# Recognition of a mixed surface on nitrile hydratase subunit alpha

A protein surface that mixes hydrocarbon with charge poses a problem of balance. Covering nonpolar side chains releases water favorably, whereas a polar group stripped of water needs a new partner. Such a surface, on the alpha subunit of nitrile hydratase from Pseudomonas chlororaphis, was the target of a 94-residue helical minibinder.

Target sequence: STSISTTATPSTPGERAWALFQVLKSKELIPEGYVEQLTQLMAHDWSPENGARVVAKAWVDPQFRALLLKDGTAACAQFGYTGPQGEYIVALEDTPGVKNVIVCSLCSCTNWPVLGLPPEWYKGFEFRARLVREGRTVLRELGTELPSDTVIKVWDTSAESRYLVLPQRPEGSEHMSEEQLQQLVTKDVLIGVALPRVG

Starting binder sequence: NKFFKRFGFSYKEFKEIMIEYFGDGEGEIDLDKLRKFSKDLPGNPYFGAIVFLFIEMLFEFLADPNATPEERKEILELLEVLADALIAHYKHLR

Predicted structure:
Amino acid sequence: STSISTTATPSTPGERAWALFQVLKSKELIPEGYVEQLTQLMAHDWSPENGARVVAKAWVDPQFRALLLKDGTAACAQFGYTGPQGEYIVALEDTPGVKNVIVCSLCSCTNWPVLGLPPEWYKGFEFRARLVREGRTVLRELGTELPSDTVIKVWDTSAESRYLVLPQRPEGSEHMSEEQLQQLVTKDVLIGVALPRVG
Amino acid sequence: NKFFKRFGFSYKEFKEIMIEYFGDGEGEIDLDKLRKFSKDLPGNPYFGAIVFLFIEMLFEFLADPNATPEERKEILELLEVLADALIAHYKHLR
């Protein structure tokens, strides 16, 4: 018979990935409950709104700002923003002379606990390749114009380090509450390709 | 500083198991087979987390000081494919 098999094997890539996972689990190579924990984190907990809360707090609380710049992991942990891909967090401080931008030239690594899912364009070869060589032009194409004397520093994500950008607090925001400030901080601001803007 | 190992196996051990499901018949991982699961993802509620787990394992293997240059290249290729799959998966959910 050419159409009947007595033993089912995984045929689709999804079925093969599931089978691989079951083998790893049967060999006790994965911590118990790890997949369930990741499912919860990815579905409910990881979001760029987390990064926005961290940034807004740093803008209004000098002690928290100092902690964030000294030990980003500890600062994010005060909000409960911890876990895989957030085990070593480094905040990159923007100044009038320096604009920080994050890239991953090897893959699509982001600081998942505080930035959430990477945007589609972040993975693109054009973004990754051009940012290093012509960062100012790339930012302009994305709608961000910088003073000519601002140095653009590009940070490539490593296997261990995860980044978020701490942008300068925008002019005209002096009267805004912490909650209002959060709304100025988008995923693009946290990656460093956009500036927070009042209005 | 010192390598931290969260999972109890090496890239070599992972690759041997991976070849059983995604092998090219010549002892290597077939990246084309692997790429297809981003387009062939039925409604398993844990699928995204499983792909993310594989990414986590690969990052740990990449950090292993004993990994060879050839293994590091392979790991990076796998990370690229799996990251694509993860992003495609969650684009459809959100």

All structures and binding changes described here were predicted by computation, not observed. Each mutant was built on and compared with the best design so far, called the reference.

## The helical face and its borders

The first mutant combined G8V, I17F and E80L, and the predicted consequence for complex formation was a loss. Binder Phe17 kept the isoleucine's contacts with target Leu20, Val23 and Lys27 and added Leu24 and Leu29, while position 8 still only grazed Leu29. Leu80 exchanged a salt bridge to target Arg128 for packing against Leu106 and Cys107. The wider nonpolar contact did not pay, although no single mutation could be blamed.

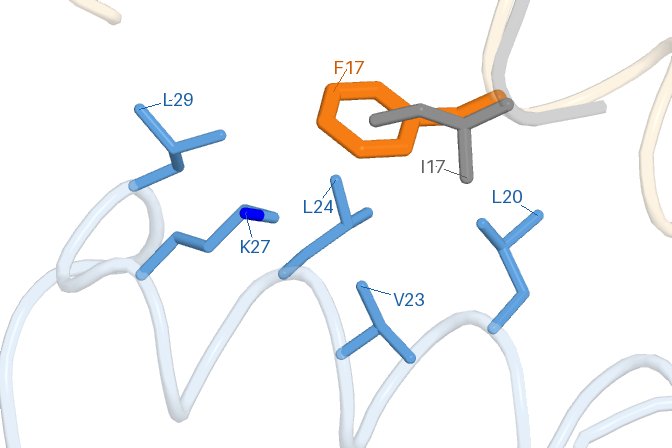
I17F, with the old side chain gray, the new one orange, and target Leu20, Val23, Leu24, Lys27 and Leu29 blue. These views use one predicted model apiece and draw its polar contacts as dashes; the discussion ignores those that don't recur across predictions.

Computed affinity after Y46F, F54W and E56M stood below that of the reference. Without its hydroxyl, binder residue 46 left target Glu36 and Thr39 and met Phe21. Trp54 covered target Ala17 and Leu20 as before, and Met56 gave up a hydrogen bond to target Gln85. The removal of polar groups may have contributed.

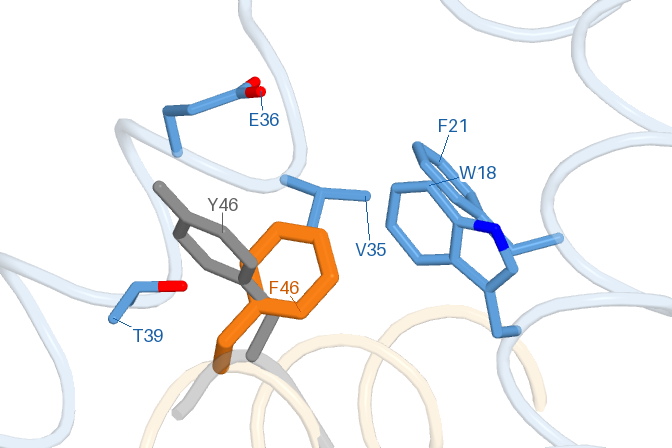
Y46F among target Trp18, Phe21, Val35, Glu36 and Thr39.

The F47M variant was predicted to bind about as well as the reference. Binder Phe47 had scarcely reached target Gly14, whereas the flexible methionine lay against Trp18. The added contact brought no evident benefit and was not kept.

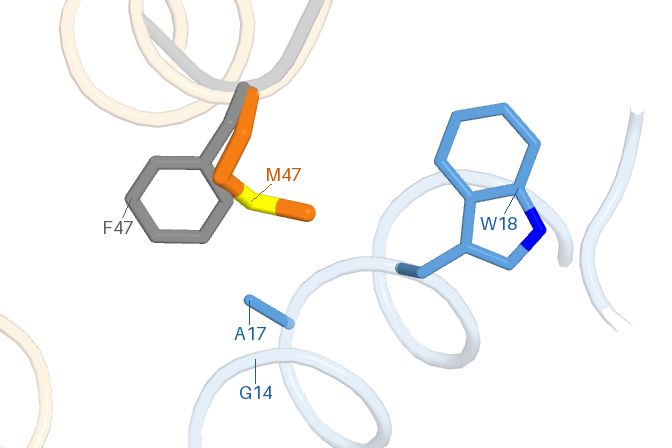
F47M near target Gly14, Ala17 and Trp18.

The mutant bearing V51I, E80D and Y90M was expected to bind less avidly than the reference. Binder position 51 had no lasting target contact in either form, and the shorter Asp80 paired with target Lys123 instead of Arg128. Met90 touched target Met42 and Leu117, as the tyrosine had. Loss of the broad ring or altered packing within the binder were possible causes.

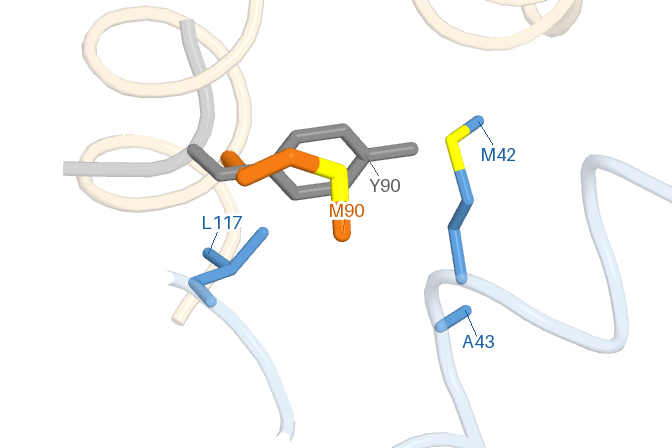
Y90M beside target Met42, Ala43 and Leu117.

## The amino-terminal region and the flanking helices

Once F9I was in the sequence, modelled affinity was lower. Binder Phe9 had spanned target Leu24 and Leu29, but the smaller, branched isoleucine reached only Leu29. That shorter reach may have mattered in this setting, although contacts elsewhere also changed.

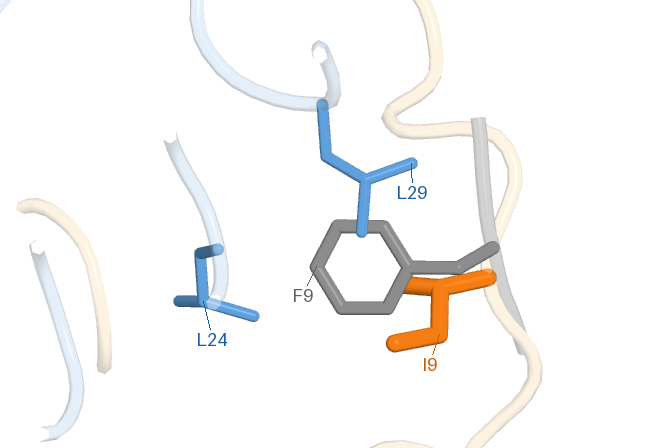
F9I with target Leu24 and Leu29.

For N44T with E80W, the prediction showed no departure from the reference. Binder residue 44 lost a marginal contact with target Trp18. Trp80 replaced the salt bridge to target Arg128 with packing across Leu106, Cys107, Ser108, Lys123 and Arg128, which suggested that this ion pair was replaceable.

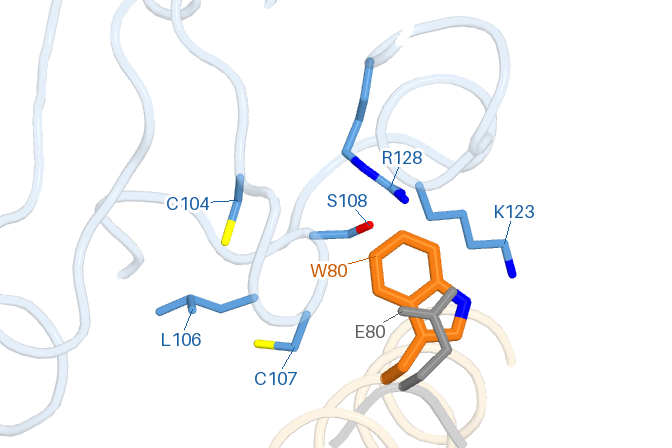
E80W amid target Leu106, Cys107, Ser108, Lys123 and Arg128.

Pairing F9I with E80D made no computed difference to complex formation. Binder Ile9 again lost target Leu24, and Asp80 again turned from target Arg128 to Lys123. Because F9I alone had been unfavorable, the aspartate or the accompanying contacts of binder Lys2 may have compensated. The starting design remained the reference.

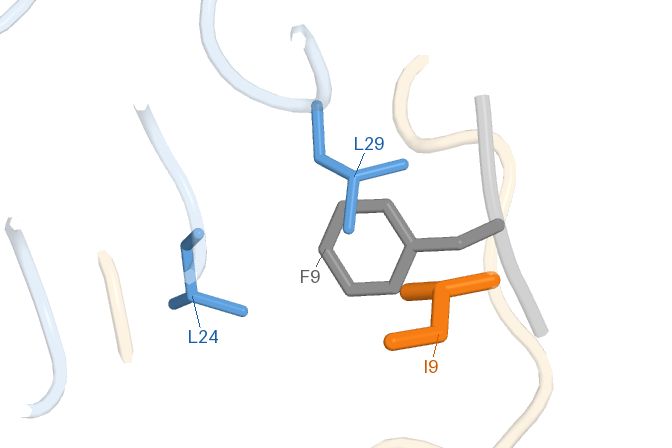
F9I in the double mutant, beside target Leu24 and Leu29.

Predicted affinity after M18V stood level with that of the reference. Binder Val18 rested on target Leu20, which the methionine had only brushed. Other contacts lapsed, including that of binder Leu76 with target Leu106, perhaps cancelling any local advantage.

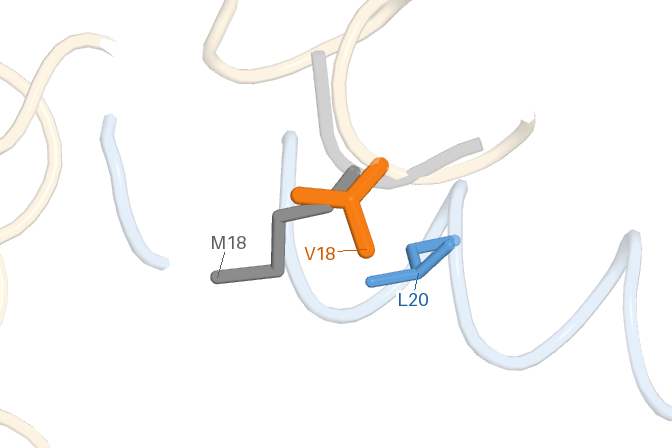
M18V next to target Leu20.

The F7K variant was predicted to bind the target better. Binder Phe7 had lain against target Pro31 and Tyr34; the lysine instead formed a salt bridge with Glu28 and leaned on Leu29. A hydrocarbon stem with a charged tip plausibly suited a loop in which an acid adjoined a leucine. This mutant became the reference.

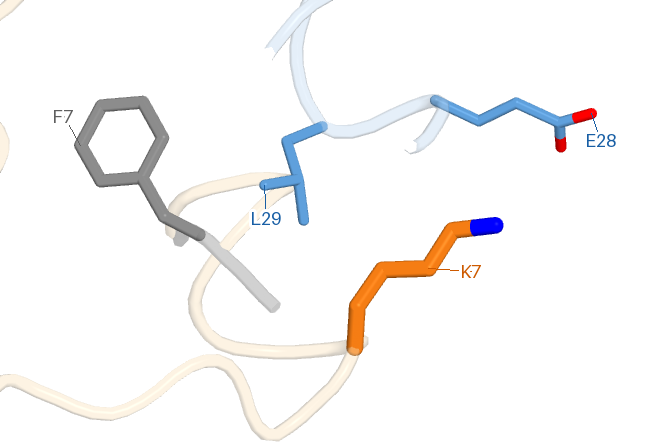
F7K near target Glu28 and Leu29, with the old binder superimposed on the new pose.

## The third helix and the carboxyl terminus

The mutant with L41N and F59E was expected to bind far more avidly than the reference. Binder Phe59 had sat against target Leu106, Cys109 and Ala159, whereas Glu59 hydrogen-bonded to Gln85 and Ser108 and formed a salt bridge with Arg162. The carboxylate apparently satisfied donors and a charge that the ring had left unused. However, Asn41 also gained a contact with target Pro13 that the leucine had lacked, and the whole binder shifted, so the credit belonged to the pair. Both mutations were carried forward.

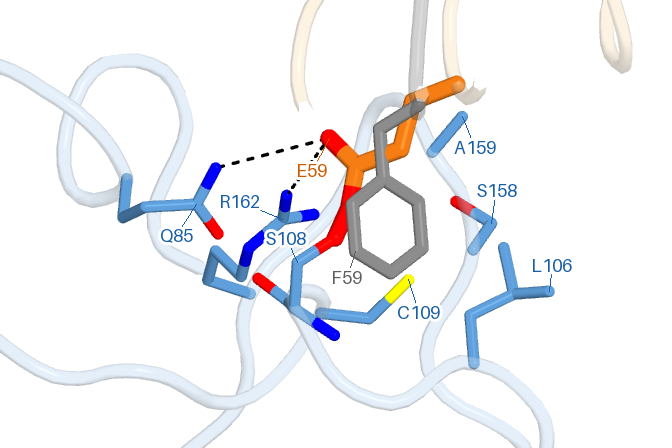
F59E among target Gln85, Leu106, Ser108, Cys109, Ala159 and Arg162.

With K91L and L93M in place, computed affinity was slightly lower. Binder residue 91 touched target Leu117 as either side chain, but Met93 lost the leucine's hold on target Met42 and Ala43. That lost packing may have accounted for the small cost.

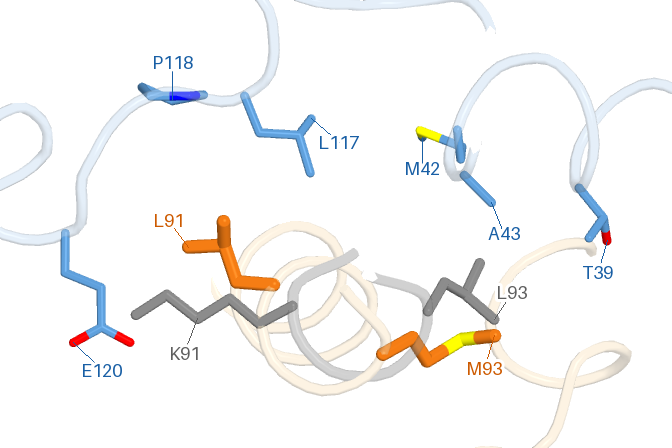
K91L and L93M near target Met42, Ala43, Leu117 and Glu120.

R94Q brought no departure from the reference in predicted affinity. Binder Arg94 had hydrogen-bonded to the backbone of target Met42, Ala43 and Trp46, and glutamine kept only the bond to Met42. Such bonds at a chain end may have been worth little, since water competes for them and a long side chain must be immobilized to make them.

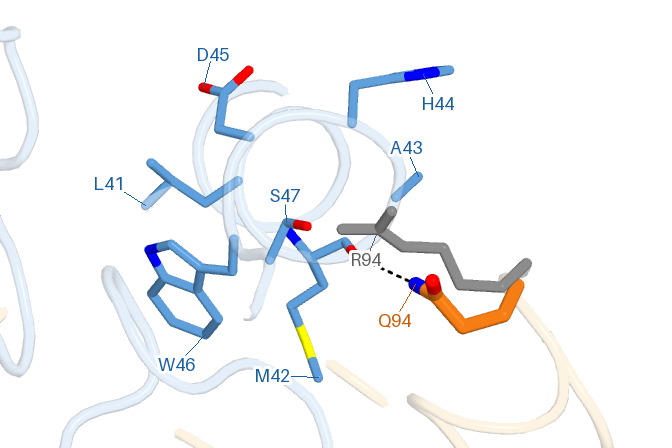
R94Q along the target segment from Leu41 to Ser47.

Together, I55V, L76M and L93F had no appreciable consequence for modelled complex formation. Binder Val55 withdrew from target Ser108, Met76 settled more fully on Leu106, and Phe93 added Thr39 to its neighbors Met42 and Ala43. Meanwhile, binder Glu59 lost its hydrogen bond to target Ser108, so gains and losses may have balanced. The reference was unchanged.

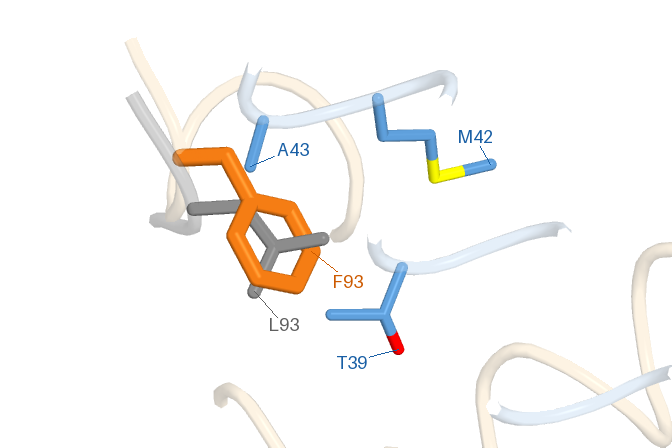
L93F against target Thr39, Met42 and Ala43.

## The Phe21 and Val35 patch of the target

Computed affinity after F47Y and A49W stood far below that of the reference. Binder residue 47 merely skimmed target Ala17 before and after. Ala49 had fitted against target Val35, and the much larger tryptophan also reached Phe21, with a backbone hydrogen bond to Tyr34. Binder Tyr46 parted from target Val35, and binder Phe37 from target Arg16 and Leu20. Crowding by the indole was the likelier cause, though it was not tested alone.

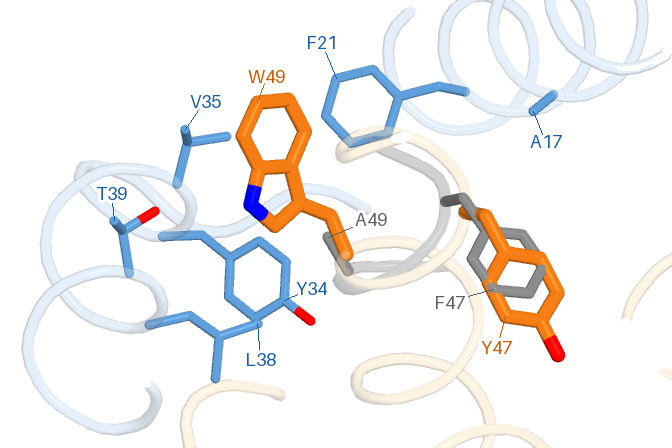
A49W and F47Y with target Ala17, Phe21, Tyr34 and Val35.

The variant carrying F37Y, N41H and Y46R was predicted to bind about as well as the reference. The binder shifted, and its Arg46 left target Phe21, kept Trp18 and Val35, and formed a salt bridge with Glu36. Tyr37 moved from target Arg16, Ala17 and Leu20 to Pro13, which residue 41 no longer held. The new ion pair may only have repaid the lost packing.

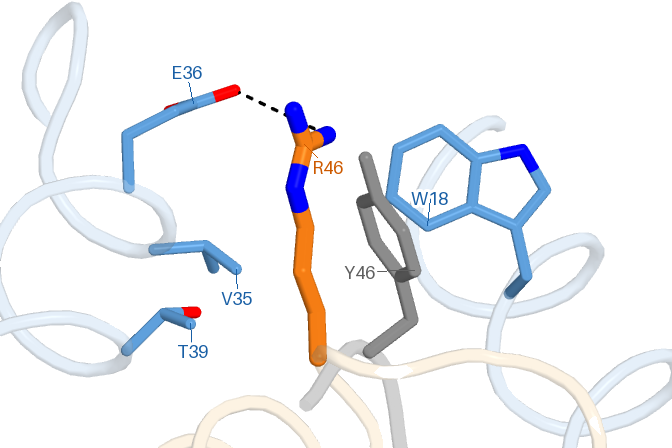
Y46R among target Trp18, Val35, Glu36 and Thr39, with the old binder superimposed on the new pose.

## The rim of the interface

The I87E mutant was expected to bind much as the reference did. Binder Ile87 had covered target Leu117, Pro118 and Lys123. Glutamate kept Leu117 and formed a salt bridge with Lys123, but it also approached target Glu120, where repulsion probably offset the attraction.

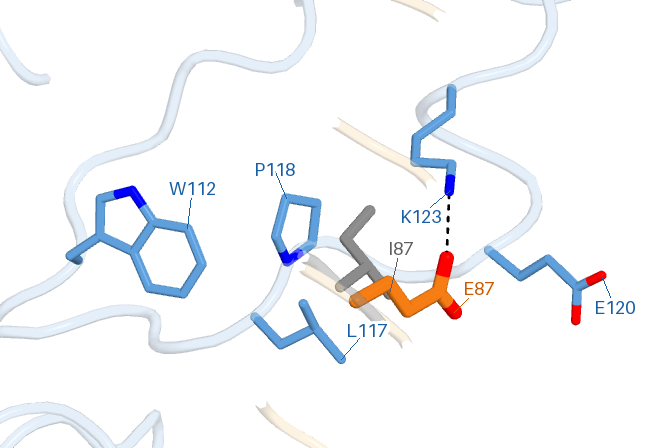
I87E beside target Leu117, Pro118, Glu120 and Lys123.

Once G8P, D40E and A88E were in the sequence, predicted affinity was higher. Binder positions 8 and 88 had no persistent target contact before or after, and Glu40 touched target Pro13 as the aspartate had, so the local contacts did not explain the gain. Proline may have stiffened the amino-terminal loop, where binder Phe3 now met target Gly83 and Glu87. All three mutations entered the reference.

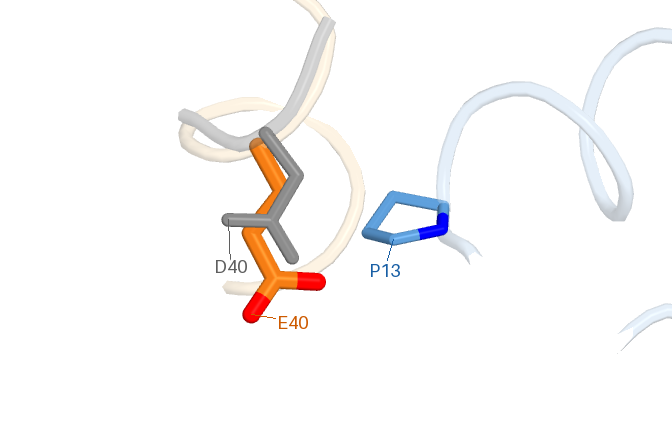
D40E next to target Pro13.

For F54W, L86M and R94Q, computed affinity showed no clear departure from the new reference. Binder Trp54 retained target Leu20 and Leu24, and Met86 retained Met42 and Trp112, consistent with some latitude in nonpolar shape. Gln94 again kept only the hydrogen bond to the target Met42 backbone. None was adopted.

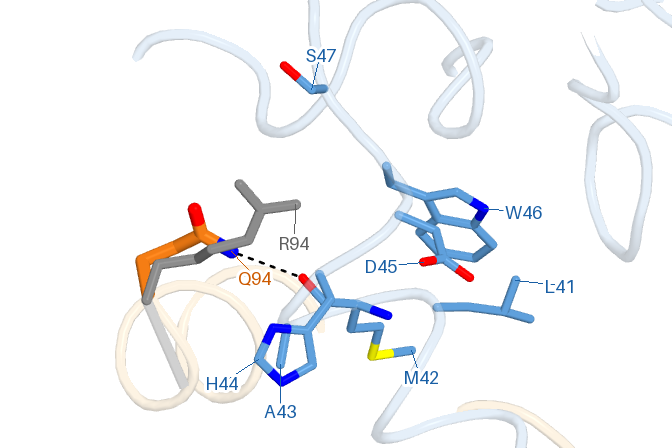
R94Q in the triple mutant, near target Met42, Ala43 and Trp46.

## The interface as a whole

The best design carried F7K, G8P, D40E, L41N, F59E and A88E. It was predicted to bind far better than the start, and its interface was modelled with confidence.

Final binder sequence: NKFFKRKPFSYKEFKEIMIEYFGDGEGEIDLDKLRKFSKENPGNPYFGAIVFLFIEMLEEFLADPNATPEERKEILELLEVLADALIEHYKHLR

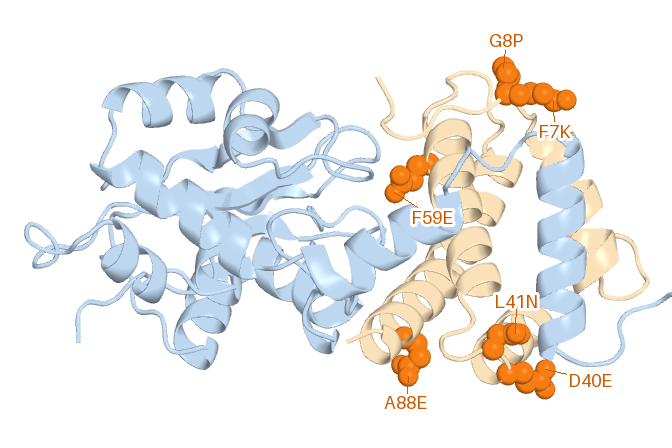
The final complex, with the target pale blue, the binder pale orange, and side chains that differ from the start as orange spheres.

The predictions favored a nonpolar framework with well-placed charges. Binder Tyr46, Ile50, Phe52, Leu53 and Phe54 covered the target's helical face, while Leu86, Ile87, Tyr90 and Leu93 covered the region of target Met42, Trp112 and Leu117. The preferred charges were lysine at binder position 7, beside target Glu28, and glutamate at 59, facing target Gln85 and Arg162 and introduced together with Asn41. Binder Pro8, Glu40 and Glu88 were favored as a set.

The predictions also favored keeping a small residue at binder position 49 and, less firmly, phenylalanine at 9 and leucine at 93. Positions 80, 87 and 94 accepted quite different side chains. The changes to avoid were bulk at 49, the combined removal of polar groups at 46 and 56, and enlargement of side chains merely to touch more of the target.